# Shaping a minibinder against a restriction-modification specificity domain

A proline sits in a loop of the target, next to a patch of aromatic and leucine side chains, and offers a binder both a nonpolar ring and an exposed backbone. The target is a bacterial type I restriction modification DNA specificity domain-containing protein, and the binder is a helical minibinder of 69 residues.

Target sequence: MAFETLYSKAGEGGTPTTSNTEFYDNGSIPFIKIDDLSNKYLSANKDYITELGLKKSSAWLIPTHSIIYSNGATIGAISINKYPVCTKQGILGIVPNTNIDVEFLYYFMQSSYFQKEVERVVTEGTMKTAYLKDINHIKCPIPDLDRQKEISHLLSVLSLKEDVERQLLQKYQIQKQYLLRKMFI

Starting binder: SNMTLFEIVEELAKIAAEEARENGIGTADEIEKLVESFMEGLNDDVGLSDDEYFYNFMIMEYLVKKALQ

This is the structural model for those sequences.
Amino acid sequence: MAFETLYSKAGEGGTPTTSNTEFYDNGSIPFIKIDDLSNKYLSANKDYITELGLKKSSAWLIPTHSIIYSNGATIGAISINKYPVCTKQGILGIVPNTNIDVEFLYYFMQSSYFQKEVERVVTEGTMKTAYLKDINHIKCPIPDLDRQKEISHLLSVLSLKEDVERQLLQKYQIQKQYLLRKMFI
Amino acid sequence: SNMTLFEIVEELAKIAAEEARENGIGTADEIEKLVESFMEGLNDDVGLSDDEYFYNFMIMEYLVKKALQ
């Protein structure tokens, strides 16, 4: 399937004019930058724009449970939003179709297959960019929805298990350090 | 008892991650080549369809990357 057949809406965001404080002060609309794309699901956001900033820019409100994907600067940074958000330019919002599981798409777009296909369409210039119009032609081997959900569920469970095990080990190391310090009075 | 294909891929991912740690493998290209080596061995043993190969490659690669974080 071509990538463009996987979504109902996709596009880059936009940055409201930064010198105009009316676009930012007391804003309530989450405004996503590349540093926010570190977790599977977007965490608490620190940047916001106003309704006026949204209206007067190329920003658009990305609905909940969409892919948020960096297609410039740090190509490939990816998250899923839990609430409607806007993004800066160079970050795509991708609203999946109903036959596409957003979590499966999150994992698929991190595969070396997809990353290599994106790299093949990167435009050389002042900054590397993979434009959506070119990404749209990437052939995506997508299974039926039941298989998508099976794969995404298994990966999510195992990823959580790995995270929990790492956190427990980290806590044991901290506790061990503390006890050793107390023993050396 | 018989392990499922996914259970085999999960175990191979753990072995691959440990090999990556021992040999200082960490770049995306290095991990892909390591996963390819394990997937070729698995395919030789069990015979995978093209779709099975692709999806289990994606799964193993993700699990190895996750383990090395």
């Amino acid at each position: 399937m071509a990538f463009e057949t996987l979504y109902s809406k996709a596009g880059e965001g936009g940055t409201p004019t930064t010198s105009n404080t009316e676009f930012y002060d007391n804003g309530s609309i989450p405004f996503i930058k590349i540093d926010d794309l570190s977790n599977k699901y977007l965490s608490a956001n620190k940047d916001y724009i106003t309704e006026l900033g949204l209206k007067k820019s190329s920003a658009w409100l990305i609905p909940t449970h969409s892919i948020i994907y960096s297609n410039g600067a740090t190509i490939g940074a990816i998250s899923i939003n839990k609430y409607p958000v806007c993004t800066k330019q160079g970050i795509l919002g991708i609203v999946p179709n109903t036959n596409i599981d957003v979590e499966f798409l999150y994992y698929f777009m991190q595969s070396s297959y997809f990353q290599k296909e994106v790299e093949r369409v990167v435009t050389e210039g002042t900054m590397k960019t993979a434009y959506l119009k070119d990404i749209n032609h990437i052939k995506c081997p997508i299974p039926d929805l039941d298989r998508q959900k099976e794969i995404s569920h298994l990966l999510s469970v195992l990823s959580l298990k790995e995270d929990v095990e790492r956190q427990l080990l980290q806590k044991y190391q901290i506790q061990k350090q503390y006890l050793l310090r107390k023993m050396f009075i | 008892s018989n392990m499922t294909l996914f259970e085999i891929v999960e175990e191979l991912a753990k072995i691959a991650a440990e090999e990556a740690r021992e040999n200082g493998i960490g770049t995306a290209d290095e991990i892909e080549k390591l996963v390819e080596s394990f997937m070729e061995g698995l395919n030789d043993d069990v015979g995978l369809s093209d779709d099975e190969y692709f999806y289990n490659f994606m799964i193993m690669e993700y699990l190895v990357k996750k383990a090395l974080q």

All structures and outcomes here come from computation, and none has been checked at the bench. Each variant carries one or more swaps and is compared with the reference, the best design up to that point.

## Helix 3 along the target

What would you expect Lys66Glu to do to the strength of binding, if anything? The binder's Lys66 hydrogen-bonds to the target's Ser159, lies against Glu162 and forms a salt bridge with Asp163, while its backbone bonds to Arg166.

Prediction: It probably weakens binding. The variant has no reliable placement on the target, plausibly because a negative charge now faces acidic neighbours. Lys66 stays.

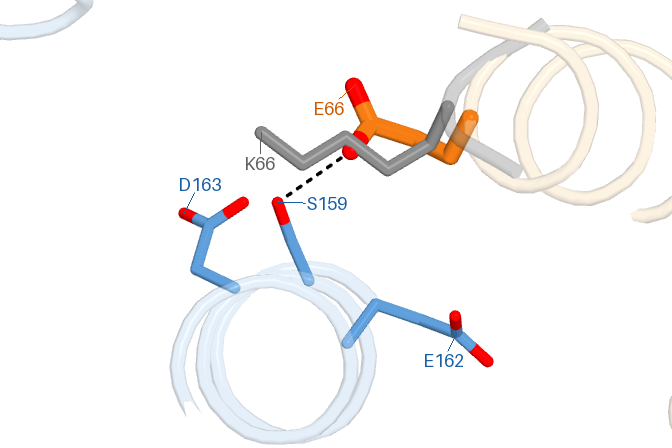
Lys66Glu near Ser159, Glu162 and Asp163, with the old side chain in gray, the new one in orange and target residues in blue. Here and below, any dashes link polar atoms that lie close in one sampled model; the description keeps to bonds found in a majority of the models.

Could you say whether Phe54Ile, Tyr62Met and Gln69Ile together are a favourable change? The binder's Phe54 nestles among the target's Phe108, Tyr113 and Pro141. Tyr62 rests on the target's Tyr107 and Leu155, and Gln69 makes a backbone hydrogen bond to Arg166.

Prediction: No, unfavourable. The modelled binding mode becomes uncertain. Losing two aromatic rings may leave hydrophobic surface poorly covered, but no single swap can be blamed, and all are dropped.

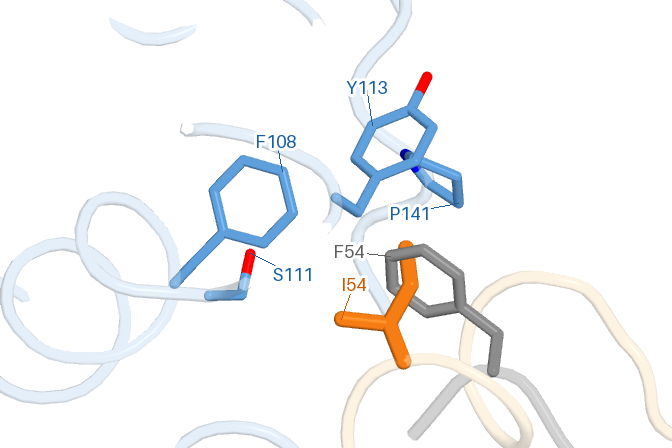
Phe54Ile beside the target's Phe108, Ser111, Tyr113 and Pro141.

In which direction does Met58Ile push binding? The binder's Met58 reaches the target's Phe104, Phe108 and Ser111.

Prediction: Downward, with no dependable bound arrangement. Isoleucine is also hydrophobic, but it is shorter and branches near the backbone, so it probably cannot follow methionine's flexible path toward the rings. Met58 is kept.

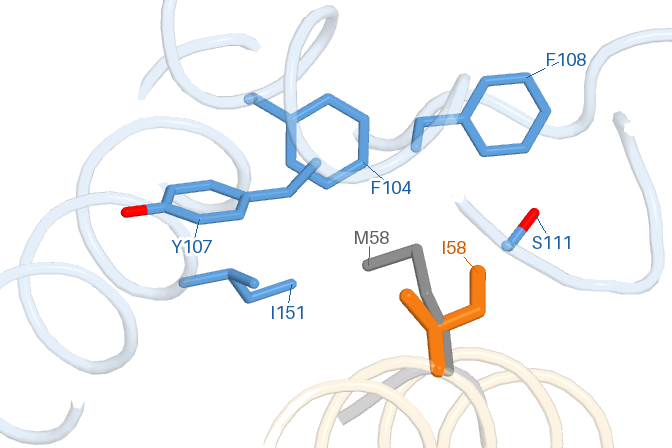
Met58Ile among the target's Phe104, Tyr107, Phe108, Ser111 and Ile151.

Is the Phe57Thr variant predicted to bind more tightly than the reference? The binder's Phe57 only grazes the target's Ser112.

Prediction: No, binding is weaker, and the binder's position is unresolved. So faint a contact does not explain this. The ring may support the binder's own fold, or threonine may suit the helix poorly. Phe57 remains.

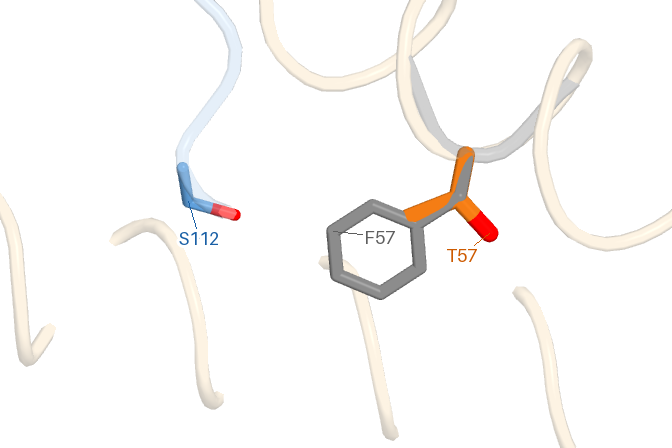
Phe57Thr near the target's Ser112, with the variant laid onto the earlier design's pose.

## Helix 1 and the charged edges

If the reference acquires Glu10Ala, which way does binding move? The binder's Glu10, in helix 1, leans on the target's Leu158.

Prediction: Upward, most likely. Alanine hardly reaches Leu158, so added contact is not the reason. It may help by removing a charge from beside a nonpolar residue, or by stabilizing the helix. This variant becomes the reference.

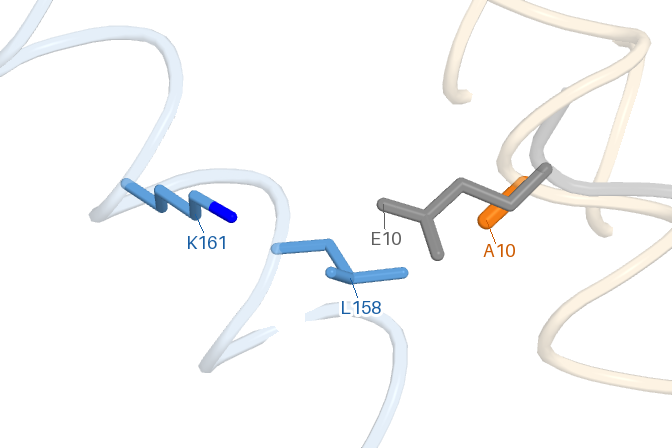
Glu10Ala near the target's Leu158 and Lys161.

What do you expect from Phe6Tyr? In the current reference, the binder's Phe6 lies against the target's Glu150 and Leu154.

Prediction: Probably stronger binding. Tyrosine keeps those contacts and adds hydrogen bonds to the target's Arg147 and Glu150. Its hydroxyl seems to suit a spot where nonpolar surface meets charged side chains. Tyr6 joins Ala10 in the reference.

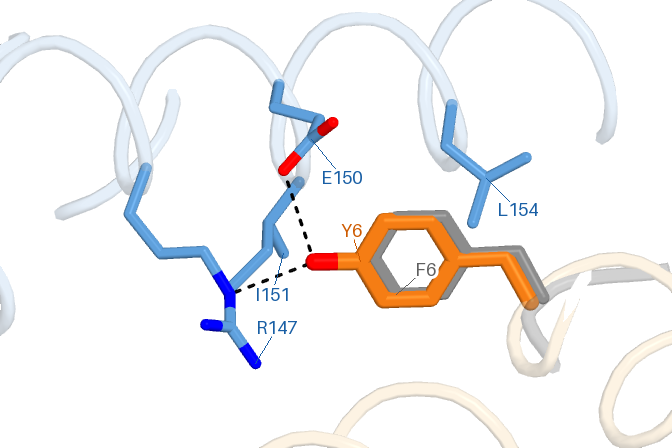
Phe6Tyr beside the target's Arg147, Glu150, Ile151 and Leu154.

Is Lys66Arg favourable for binding? The binder's Lys66 still engages the target's Ser159, Glu162 and Asp163, with a backbone bond to Arg166.

Prediction: No, unfavourable. Arginine hydrogen-bonds to Ser159 and forms salt bridges with both Glu162 and Asp163, although the Arg166 bond disappears. These contacts do not clearly explain the decline. Since glutamate also fares worse, the position may need lysine's shape as well as its charge, and lysine stays.

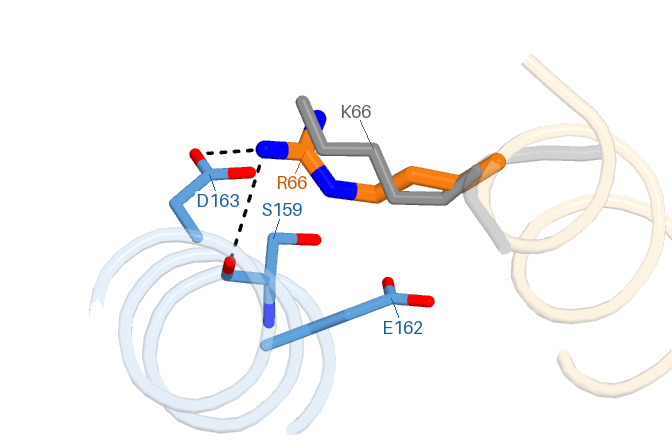
Lys66Arg facing the target's Ser159, Glu162 and Asp163.

## The polar rim and the hydrophobic centre

Which way do Glu32Tyr, Glu61Leu and Lys65Arg push binding? The binder's Glu32, in helix 2, touches the target's Ser112 and pairs with Lys116. Glu61 hydrogen-bonds to both the side chain and backbone of Ser112, while Lys65 skims the target's Gln110 and Gln115.

Prediction: Sharply downward, and no convincing complex emerges. Leucine cannot make Glu61's hydrogen bonds, which is one plausible cause, though the swaps cannot be separated. None is kept.

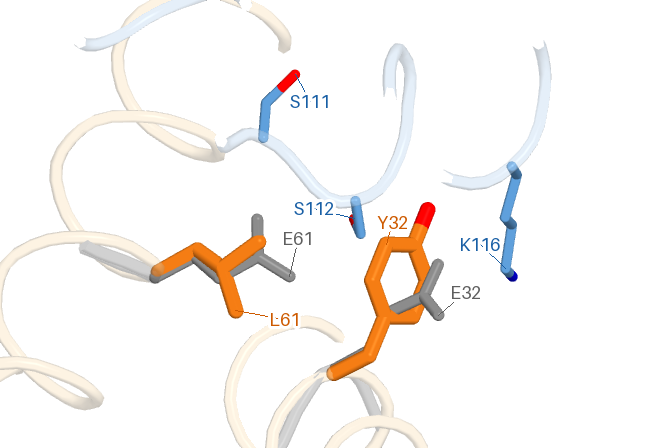
Glu32Tyr and Glu61Leu near the target's Ser111, Ser112 and Lys116, with the variant laid onto the earlier design's pose.

Is a variant with Ala10Lys, Glu52Ser and Phe54Met expected to hold the target more tightly? The binder's Ala10 and Glu52 make only glancing contact with the target's Leu158 and Arg147, respectively. Phe54 occupies the pocket formed by Phe108, Tyr113 and Pro141.

Prediction: No, binding is much weaker, and the docking is uncertain. The pocket loses its ring and a charge returns beside Leu158. Either could matter, as could the loss of Glu52. The reference stands.

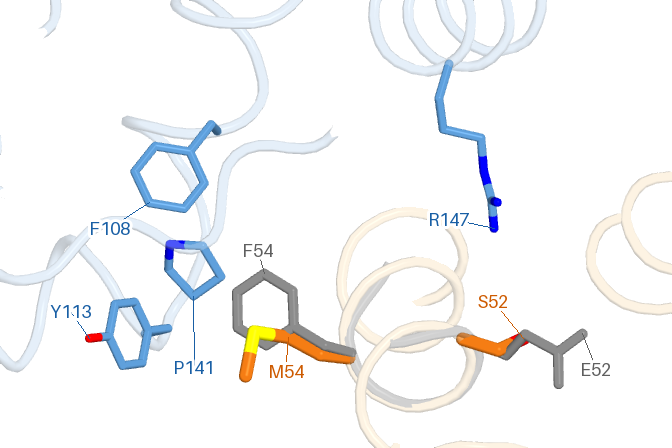
Phe54Met and Glu52Ser near the target's Phe108, Tyr113, Pro141 and Arg147, with the variant laid onto the earlier design's pose.

Suppose the reference acquires Gln69Arg: where does binding go? Gln69, at the binder's C-terminus, now just brushes the target's Arg166.

Prediction: Downward, most likely. The new arginine makes equally faint contact. Repulsion between the positive side chains is possible, but the contacts do not establish it. Gln69 stays.

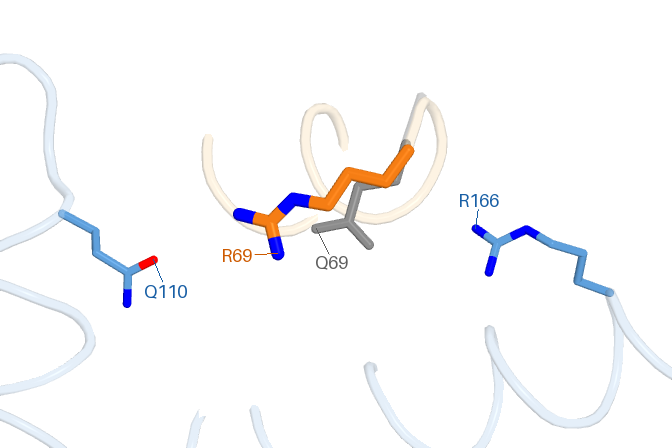
Gln69Arg with the target's Gln110 and Arg166.

What would Glu52Ala, Phe54His and Tyr55Phe do to predicted binding strength? The binder's Glu52 is at the fringe of the target's Arg147, and Phe54 sits in its pocket. Tyr55 hydrogen-bonds to the backbone of the target's Pro141 and lies against Pro141, Pro143 and Ile151.

Prediction: They probably weaken it greatly, leaving no trustworthy binding mode. Phenylalanine lacks the hydroxyl for that backbone bond, and histidine brings polarity into a largely nonpolar pocket. The share of each swap is unknown, and all are discarded.

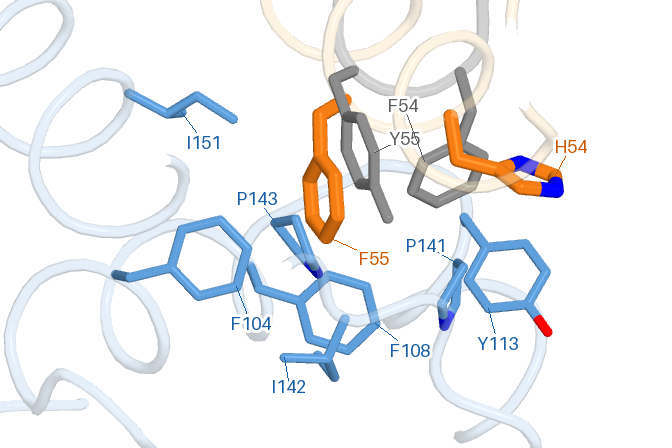
Tyr55Phe and Phe54His among the target's Phe104, Phe108, Tyr113, Pro141, Ile142, Pro143 and Ile151.

Would you call Ile59Val a favourable change? The binder's Ile59 fits against the target's Ile151, Leu154 and Leu155.

Prediction: No, unfavourable. Valine retains Leu155 but loses Ile151 and Leu154. Being one carbon smaller, it probably leaves a gap in the hydrophobic packing. Ile59 is retained.

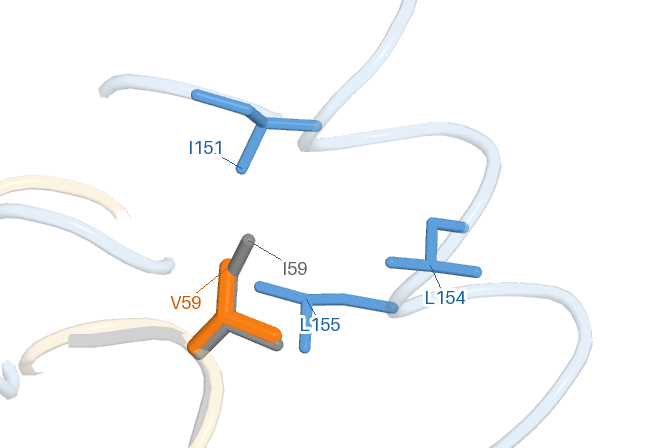
Ile59Val against the target's Ile151, Leu154 and Leu155.

In which direction does Lys65Glu push binding? The binder's Lys65 has only light contact with the target's Gln110 and Gln115.

Prediction: Steeply downward, with no settled position on the target. Those light contacts do not account for so large an effect. Reversing the charge may upset the local electrostatics, including those within the binder, where Glu61 lies one turn away. Lys65 stays.

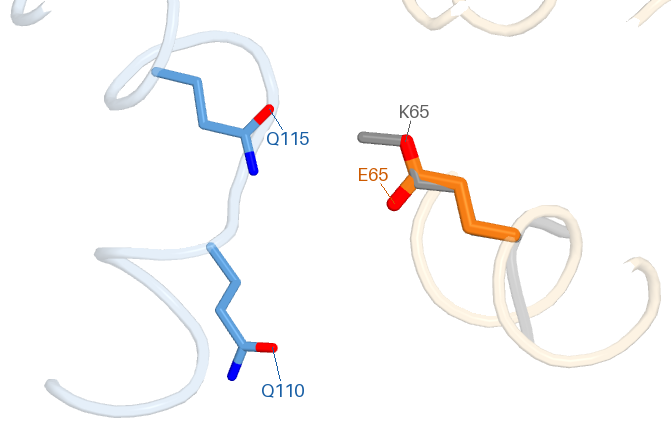
Lys65Glu near the target's Gln110 and Gln115.

## The flanking helices and the aromatic pocket

Does combining Tyr6Asp, Ile8Arg and Glu32Ala give tighter predicted binding than the reference? The binder's Tyr6 hydrogen-bonds to the target's Arg147 and Glu150 and covers Leu154. Ile8 has no lasting target contact, while Glu32 touches Ser112 and forms a salt bridge with Lys116.

Prediction: Yes, the modelled binding is much tighter. Asp6 keeps only the Leu154 contact, Arg8 stays clear of the target, and Ala32 scarcely meets Ser112. Elsewhere, the binder's Glu52 gains a salt bridge with Arg147, and Lys65 gains a hydrogen bond to the backbone of Gln110.

The swapped positions lose contacts, so the benefit may come from helix 3 seating better. No single swap can take the credit, and all three enter the reference.

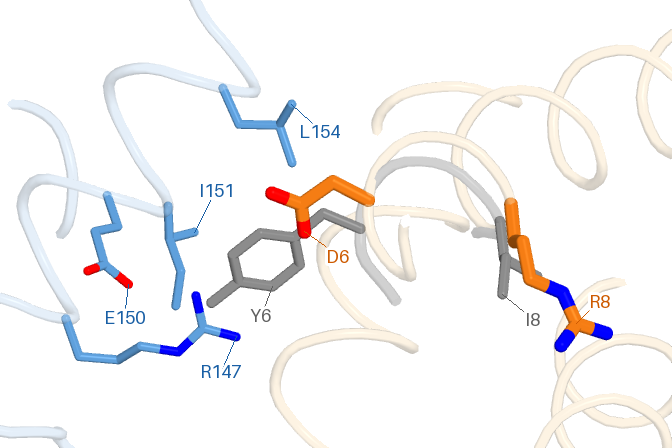
Tyr6Asp and Ile8Arg, shown with the target's Arg147, Glu150, Ile151 and Leu154.

If this reference acquires Phe54Leu, which way does binding move? The binder's Phe54 still contacts the target's Phe108, Tyr113 and Pro141.

Prediction: Downward, most likely. Leucine keeps Tyr113 and Pro141 but misses Phe108. The binder's Asp6 picks up a salt bridge with Arg147, while the Glu52 bridge and the Lys65 bond to Gln110 are lost. With position 54 changed alone, the result suggests that phenylalanine's broad ring fills the pocket better. Phe54 stays.

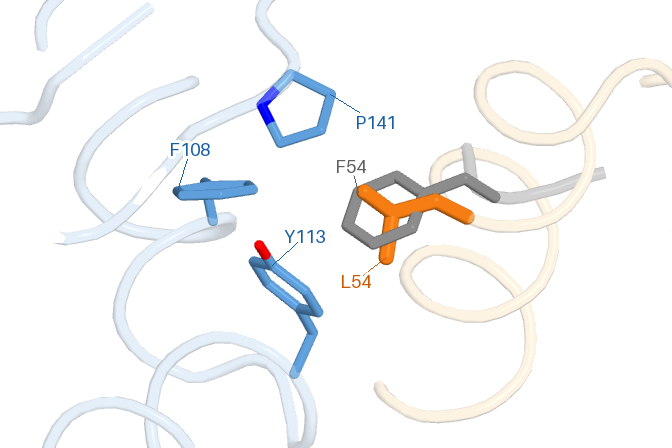
Phe54Leu beside the target's Phe108, Tyr113 and Pro141.

What would you expect Asp29Glu to do, if anything? The binder's Asp29, in helix 2, makes marginal contact with the target's Lys116.

Prediction: Probably nothing. Glutamate keeps the charge and finds no persistent partner on the target, as might be expected at a peripheral position. The reference is unchanged.

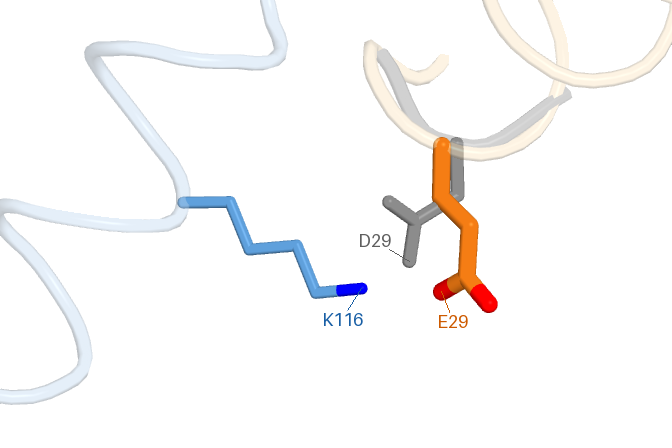
Asp29Glu near the target's Lys116.

## What the target asks of a binder

The best design overall carries Phe6Asp, Ile8Arg, Glu10Ala and Glu32Ala relative to the start. It is predicted to bind far better, with a confidently modelled interface.

Final binder: SNMTLDERVAELAKIAAEEARENGIGTADEIAKLVESFMEGLNDDVGLSDDEYFYNFMIMEYLVKKALQ

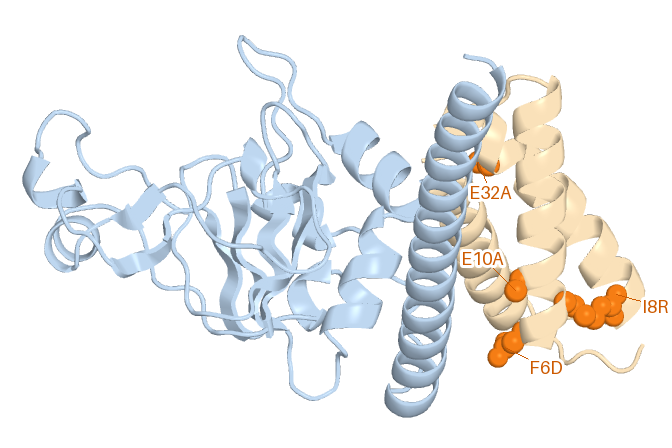
The final complex, with the target in pale blue, the binder in pale orange and side chains that differ from the start as orange spheres.

The predictions favor a closely fitted hydrophobic face on the binder's helix 3. They favor phenylalanine at 54 for the pocket containing the target's Phe108, flexible methionine at 58 for Phe104 and Phe108, and isoleucine at 59 for Ile151, Leu154 and Leu155. The binder's Tyr55, Tyr62 and Leu63 complete this face, with Tyr55 bonding to the Pro141 backbone. The tyrosines were changed only in combinations, and Leu63 was never varied.

Around that face, the models favor lysine at 65 for the backbone of the target's Gln110 and lysine at 66 for Asp163. The binder's Glu61 pairs with Ser112 and Glu52 with Arg147, though neither was tested alone. On helices 1 and 2, the predictions favor alanine at 10, and Asp6, Arg8 and Ala32 as a set.

They argue against smaller or branched replacements in the hydrophobic centre, glutamate at 65 or 66, arginine at 66 or 69, and threonine in place of Phe57.